Side-chain substitutions in a nanobody modelled against NifX

The site examined on NifX, a bacterial nitrogen fixation protein, mixes hydrophobic side chains with acidic ones across a helical surface and neighboring loops. A binder must cover the nonpolar patches without stranding charged groups away from water. All structures and effects reported here were computed, not measured by experiment.

Target sequence: MRVGFATTDNILINDHFGWAKNFAIYEINFDGFNFLENRCFEEDDEEEEFNKIDKKIDALKDLKIIFVGNIGGVAAARVVKSGIHPIRSKPGDTIEGVMESLKAVLSKNPPPWLKKIIIKENAAAGRSV

Starting nanobody (124 residues): QVQLQESGGGLVQAGGSLRLSCATSTHLSDIYIAAWFRQAPGKEREFVAVLLIRSGRTDYANSVKNRFTISRDNAKNTVYLQMNSLKPEDTAVYYCAAIGRKSLSNFGGNLYNWGQGTQVTVSS

Backbone model:
Amino acid sequence: MRVGFATTDNILINDHFGWAKNFAIYEINFDGFNFLENRCFEEDDEEEEFNKIDKKIDALKDLKIIFVGNIGGVAAARVVKSGIHPIRSKPGDTIEGVMESLKAVLSKNPPPWLKKIIIKENAAAGRSV
Amino acid sequence: QVQLQESGGGLVQAGGSLRLSCATSTHLSDIYIAAWFRQAPGKEREFVAVLLIRSGRTDYANSVKNRFTISRDNAKNTVYLQMNSLKPEDTAVYYCAAIGRKSLSNFGGNLYNWGQGTQVTVSS
């Protein structure tokens, strides 16, 4: 599955969803994780706020989870409606720390909400086991 | 669980320097992330610095960039915070924090294990 991190430096999960100019994109499975790309977003001061939110969500719709330093309630509701699970990180949280923890729980005992994502992803890929 | 013990705090005049140490109960190769946080009286705990143990990459809060340096000594299982050009606003209890293997099962919760803290006081 693919996950994204709102980040200014590819170390800290430190940016607000609405203002983030960069998301670091990773792929993760049972074997591990790898960096895919940085997705960049430019501000358009003349564009309406909801249009900016919807464009960003559309550019991230291949992701199952996004990690952000903060997110507003309206944006979070729109993200959830699009099938993306948003997670609010705390100051000092790192991409590596989160990815290592996610890798560990995927191989052992993932929380219920993450189990649902894995089951849906396996069904969509046609995997029987 | 990794246990952490800070040392090196004290009273220092503004413009001075101080080095904090954080001794870990495990070899540093068993730690993924080391970090420093601080808490001033009446304020919330705030992020100061982070070190990714495997890559050696570091990052800092904007308020301490170019004044503070996080580092490590693998032979001593110790993480350091070198604090230069200290200001009265740096006065706080400083906490060492780390993410080790046992912390990884806490996904969605608090990943850091915390030290007891050491007081740093910067007089004007």

Residues were numbered sequentially along each chain, not by an antibody scheme, and belong to the nanobody unless marked as the target's. Each mutant was made from and compared with the reference, the best design up to that point.

The first mutant carried S105G in CDR3, where serine only grazed target V105. In terms of predicted binding, it was a step backward from the starting design. Glycine kept the same marginal contact, so the interface did not explain the loss; added loop flexibility may have contributed.

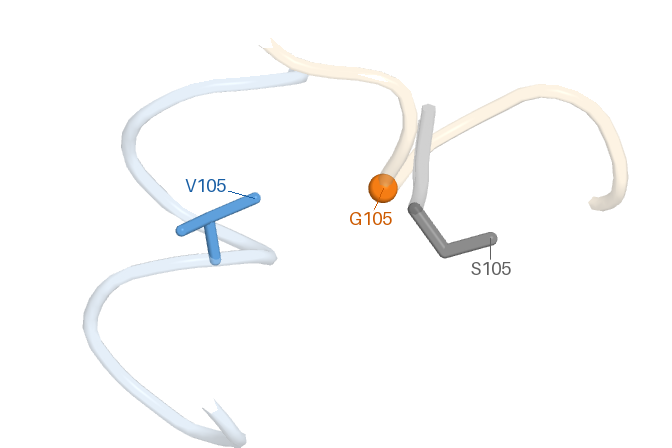
S105G beside target V105, with the old side chain in gray, the new one in orange and target residues in blue. In every panel, a dashed line is a polar contact in that particular model; the text goes by what most predictions agree on, which may be fewer bonds.

The next mutant combined I33V in CDR1 with F107L in CDR3. I33 lay against target E96, while F107 nestled among target F67, S101, L102, V105 and W113 and made a backbone hydrogen bond to target S101. Relative to the reference, the pair seemed to leave modelled complex formation unaffected and was not kept. V33 met target T94 instead, and L107 retained target S101, L102 and W113 without the hydrogen bond. The smaller leucine apparently covered enough of this hydrophobic patch.

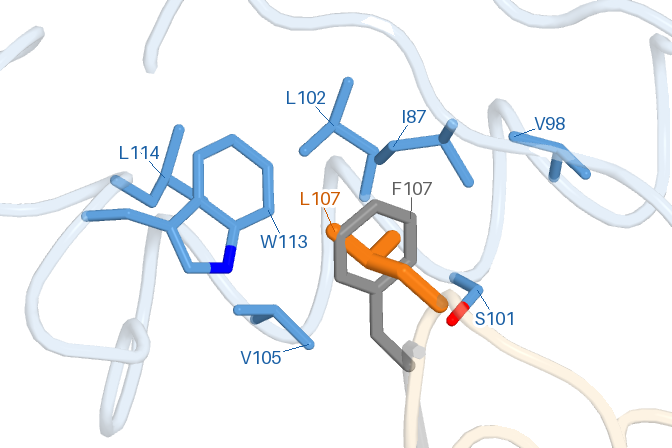
F107L among target I87, S101, L102, V105 and W113.

R57T in CDR2 was paired with Y112I in CDR3. R57 hydrogen-bonded to the backbone of target D9 and rested on target I11, and Y112 hydrogen-bonded to the backbone of target G92. The predicted effect on binding was strongly detrimental. No reliable pose emerged, perhaps because short branched side chains could not supply either bond.

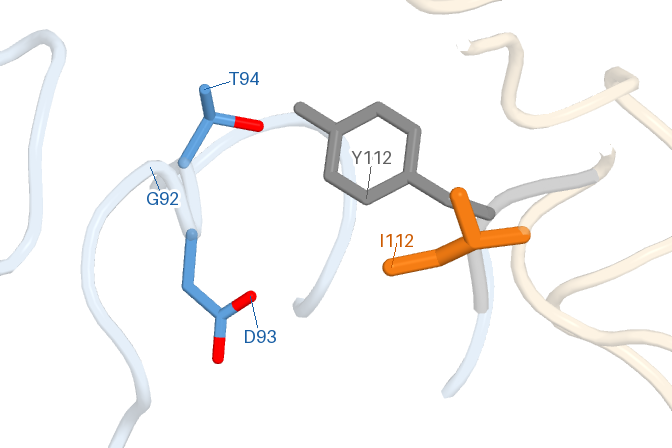
Y112I laid onto the reference pose near target G92, D93 and T94.

F107L was then combined with Y32I in CDR1, replacing the phenylalanine on the hydrophobic patch and a tyrosine that leaned on target E100. For predicted binding, this was a large step backward. The complex could not be modelled with confidence. Losing both aromatic rings might have weakened the fit, although no contacts were available to show it.

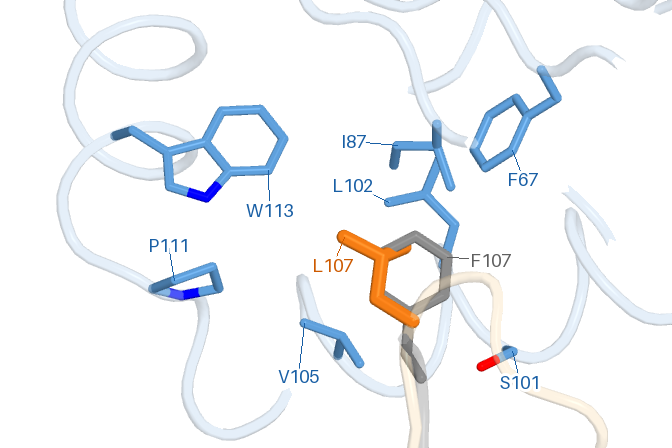
F107L with target F67, L102, V105 and W113.

Another mutant carried Y32I, I33V and F107L together, changing the residues that met target E100, E96 and the hydrophobic patch, respectively. The combination was predicted to favor complex formation and became the reference. I32 spanned target E96 and E100, V33 rested on target T94, and L107 touched target L102 and W113. R101 in CDR3 gained a salt bridge to target E100, while L111 left target S101. Since neither double mutant had helped, the benefit appeared to need I32 and V33 together, possibly because the smaller valine let its neighbor settle against the helix.

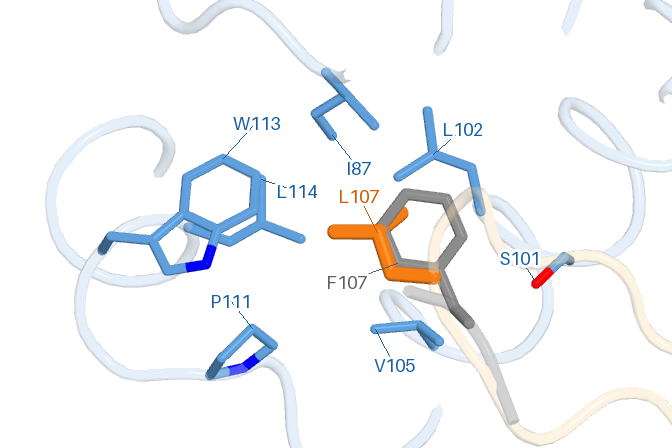
F107L near target L102, V105, W113 and L114.

L52N in CDR2 and L104Q in CDR3 replaced leucines lying against target I11 and T94 and against target E100, S101 and A104, respectively. Their computed effect on binding was severely detrimental. No convincing pose was found. Amides are costly to remove from water and were probably poor substitutes at one or both packing sites.

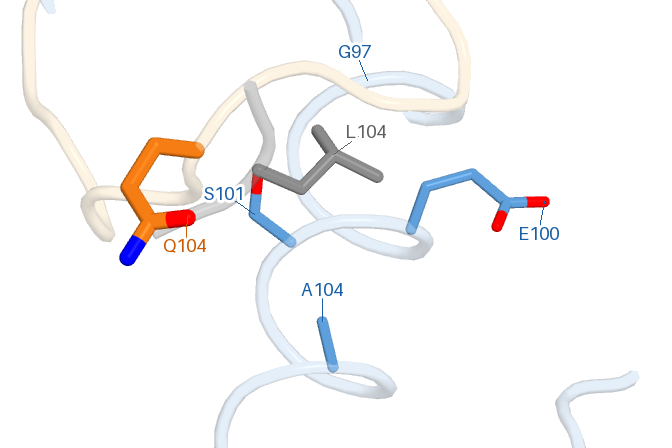
L104Q beside target G97, E100, S101 and A104.

R57I, made alone, changed the arginine that bonded to the target D9 backbone and contacted target I11. In terms of predicted binding, it fell far behind the reference. Isoleucine still touched target I11 but made no hydrogen bond. This suggested that the long, positively charged donor mattered beside the acidic loop, consistent with the earlier mutant containing R57T.

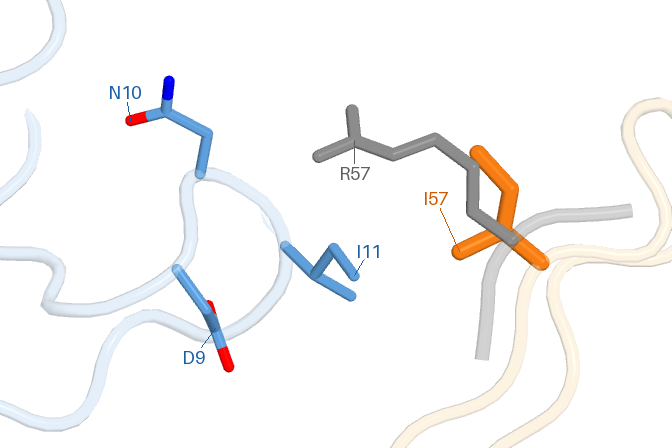
R57I next to target D9, N10 and I11.

I32N, L104N and Y112Q were introduced together. I32 had covered target E96 and E100, L104 had lain along the same helix, and Y112 had bonded to target G92. The set was predicted to disfavor complex formation strongly, and it gave no dependable pose. Smaller nonpolar surfaces at several contact points were a plausible cause, but no single substitution could be blamed.

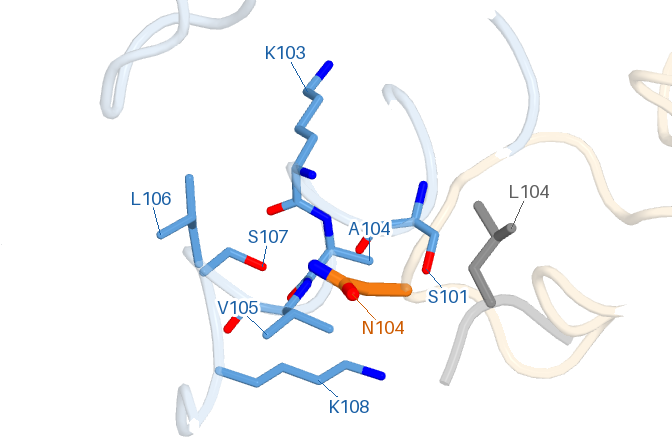
L104N laid onto the reference pose near target S101, A104 and V105.

I99T altered a CDR3 residue that only brushed target G97. Its predicted effect on binding was favorable, and it was carried forward. T99 made no persistent target contact, so the gain had no direct explanation at the interface. A smaller, more polar residue may have suited the base of the loop.

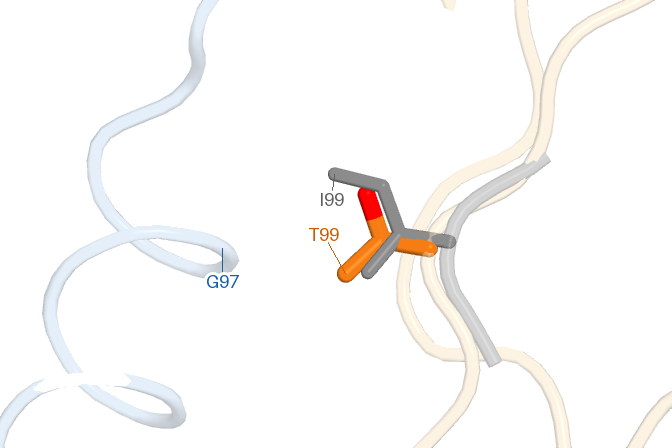
I99T near target G97.

D59N in CDR2 was combined with R101N. D59 touched target D9, I11 and L12, with its negative charge close to that of target D9, and R101 formed the salt bridge to target E100. In terms of predicted binding, the mutant was neither a gain nor a loss, and the reference stood. N59 hydrogen-bonded to target D9, but N101 had no steady partner and L104 lost target E100 and S101. Relief of charge repulsion may have offset these losses.

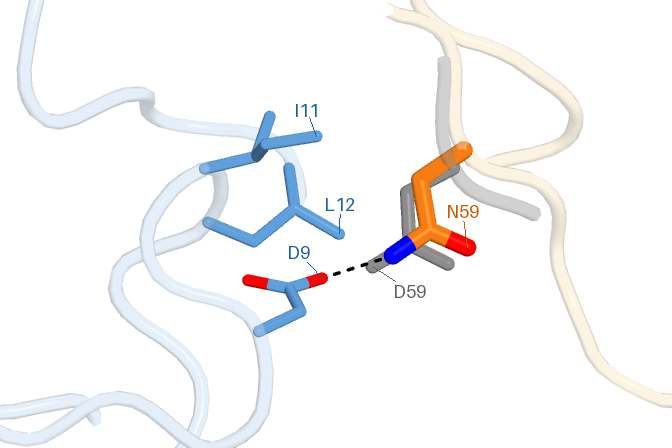
D59N with target D9, I11 and L12.

V33R, L52I and L111G changed residues resting on target T94, on target I11 and T94, and on target D93, respectively. Relative to the reference, they seemed to disfavor modelled complex formation heavily. The pose was left unresolved. A bulky arginine, altered branching at position 52 or the missing side chain at 111 could each have disturbed the fit.

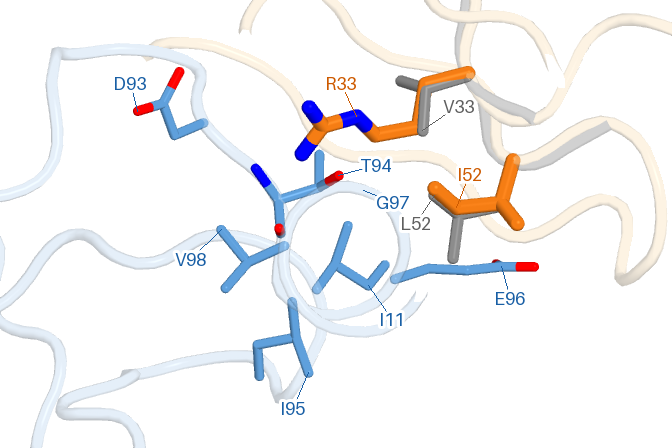
V33R and L52I laid onto the reference pose near target I11, T94 and E96.

L104V, G109L and L111R all fell in CDR3. L104 contacted target E100, S101 and A104, G109 skimmed target K90 and D93, and L111 lay on target D93. The computed effect on binding was detrimental. V104 reached only target S101 and R111 found no stable partner, while L109 met target I87 and N110 met target D93. The new contacts apparently did not repay the packing lost with the two leucines.

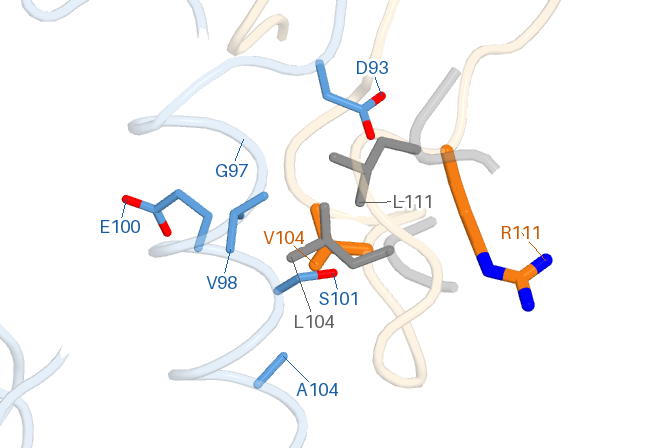
L104V and L111R with target D93, E100, S101 and A104.

R101N was next paired with G109Q, replacing the arginine bridged to target E100 and the glycine near target K90 and D93. Predicted binding showed neither a gain nor a loss, and the pair was not retained. Neither new residue held a target contact, and D59 no longer rested on target D9. The salt bridge had now been removed twice without net cost, suggesting that it contributed little.

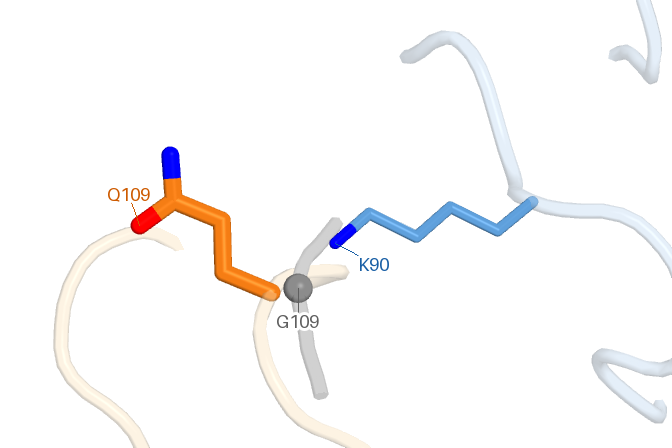
G109Q near target K90.

L52Q, N110Y and Y112N replaced the leucine on target I11 and T94, an asparagine hydrogen-bonded to target K90, and the tyrosine that both bonded to and lay against target G92. The mutant was predicted to disfavor complex formation markedly. No trustworthy pose resulted, possibly because nonpolar packing and hydrogen-bond geometry were disturbed at once.

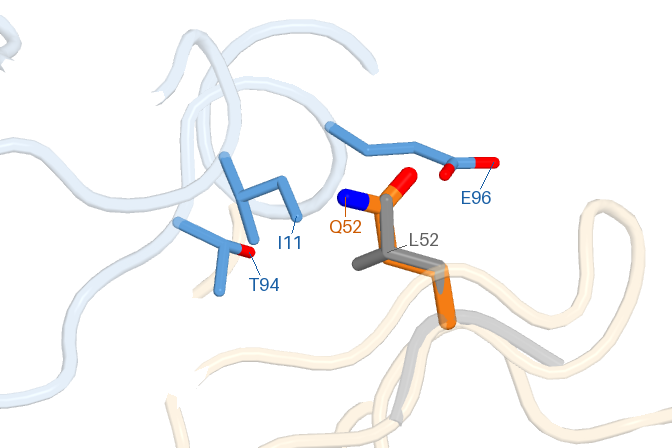
L52Q laid onto the reference pose near target I11, T94 and E96.

R54K in CDR2 accompanied L107R and L111K. R54 by then scarcely reached target E96, L107 sat against target S101, L102 and W113, and L111 touched target D93. The predicted effect on binding was highly detrimental, with no well-defined pose. Placing a charge on the hydrophobic patch was the likeliest cause, although L107R was not tested alone.

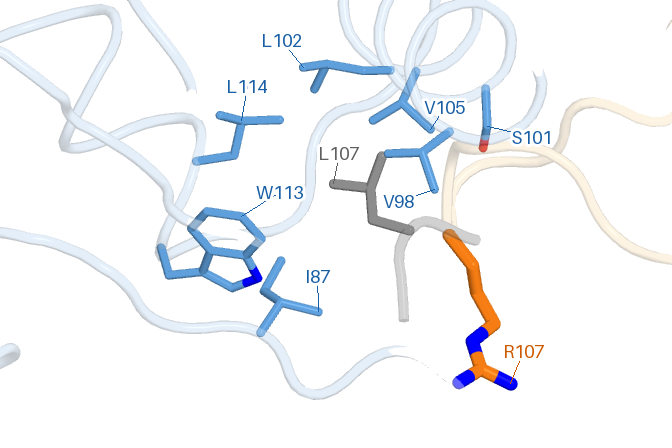
L107R laid onto the reference pose among target L102, V105, W113 and L114.

L52R and L107V changed the leucines facing target I11 and T94 and facing target S101, L102 and W113, respectively. In terms of predicted binding, this was a major step backward. The model settled on no credible arrangement. Arginine may have been too large and polar for position 52, and valine may have been too short for the patch.

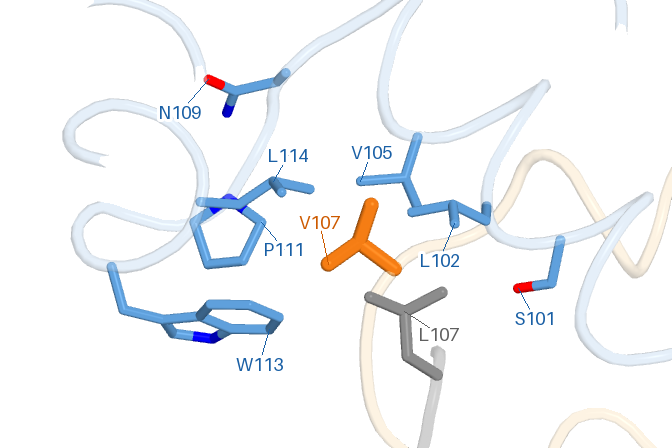
L107V laid onto the reference pose near target L102, V105 and W113.

V33I, G109T and L111S altered the valine on target T94, the glycine near target K90 and D93, and the leucine on target D93. Together they were predicted to disfavor complex formation. I33 touched target T94 and G97, T109 met target K90 and N110 met target D93, but S111 held no contact. Additional contacts again brought no benefit, perhaps because L111 was lost or because isoleucine fitted less well beside I32.

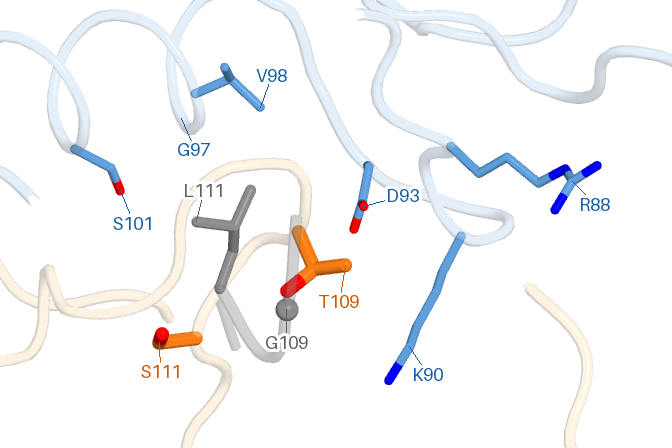
G109T and L111S with target K90, D93 and S101.

G100S and S103N changed CDR3 residues that had no steady contact with the target. Their predicted effect on binding was favorable, and the mutant became the reference. Neither new side chain engaged the target, and D59 lost its contact with target I11, so the contacts did not account for the gain. Replacing glycine may have steadied the loop, but the two substitutions were not separated.

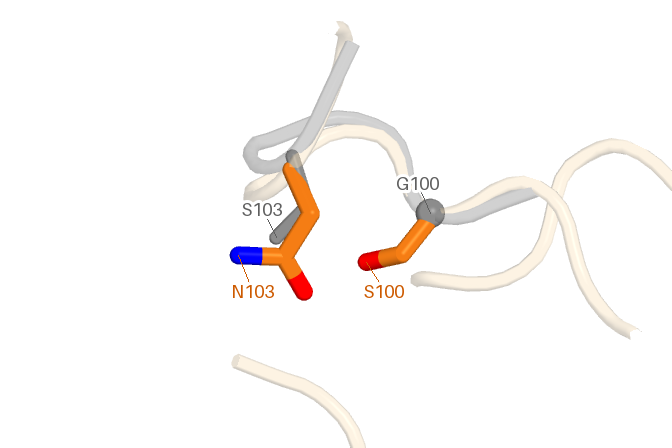
G100S and S103N, with no target residue close enough to be drawn.

The best design overall carried Y32I, I33V, I99T, G100S, S103N and F107L. It had a confidently modelled interface and was predicted to bind far better than the starting nanobody.

Final sequence: QVQLQESGGGLVQAGGSLRLSCATSTHLSDIIVAAWFRQAPGKEREFVAVLLIRSGRTDYANSVKNRFTISRDNAKNTVYLQMNSLKPEDTAVYYCAATSRKNLSNLGGNLYNWGQGTQVTVSS

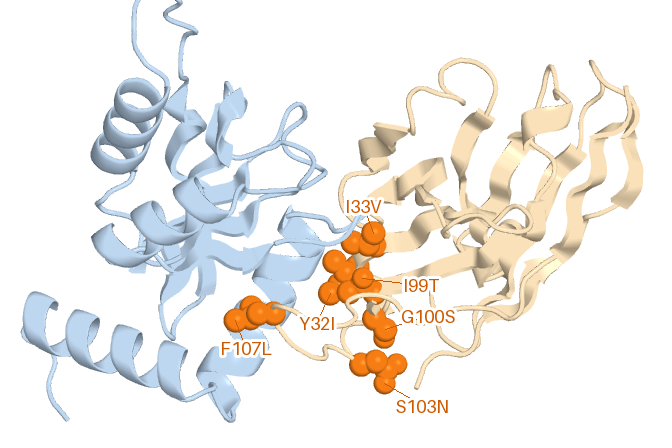
The final complex, with the target in pale blue, the nanobody in pale orange and side chains that differ from the start as orange spheres.

The predictions favored a largely nonpolar interface secured by hydrogen bonds to the target's loops. Leucine or phenylalanine suited position 107 against target L102 and W113, and leucine suited position 104 along the helix, 52 on target I11 and T94, and 111 beside target D93. I32 and V33 were favored as a pair, in the presence of L107. Framework residues F37 and F47 covered target G92, with F47 and CDR2 residue V50 meeting target L12. Among polar contacts, arginine at 57, bonded to the target D9 backbone, had the clearest support, alongside tyrosine at 112, bonded to target G92. The R101 salt bridge appeared dispensable, whereas small polar residues at 99, 100 and 103 were favored without steady target contact.

The predictions argued against glycine at 105, against short branched replacements for R57 or Y112, and against polar, charged or beta-branched replacements for the interface leucines. Apart from S105G and R57I, these cautions rested on combined substitutions and were less certain for any one position.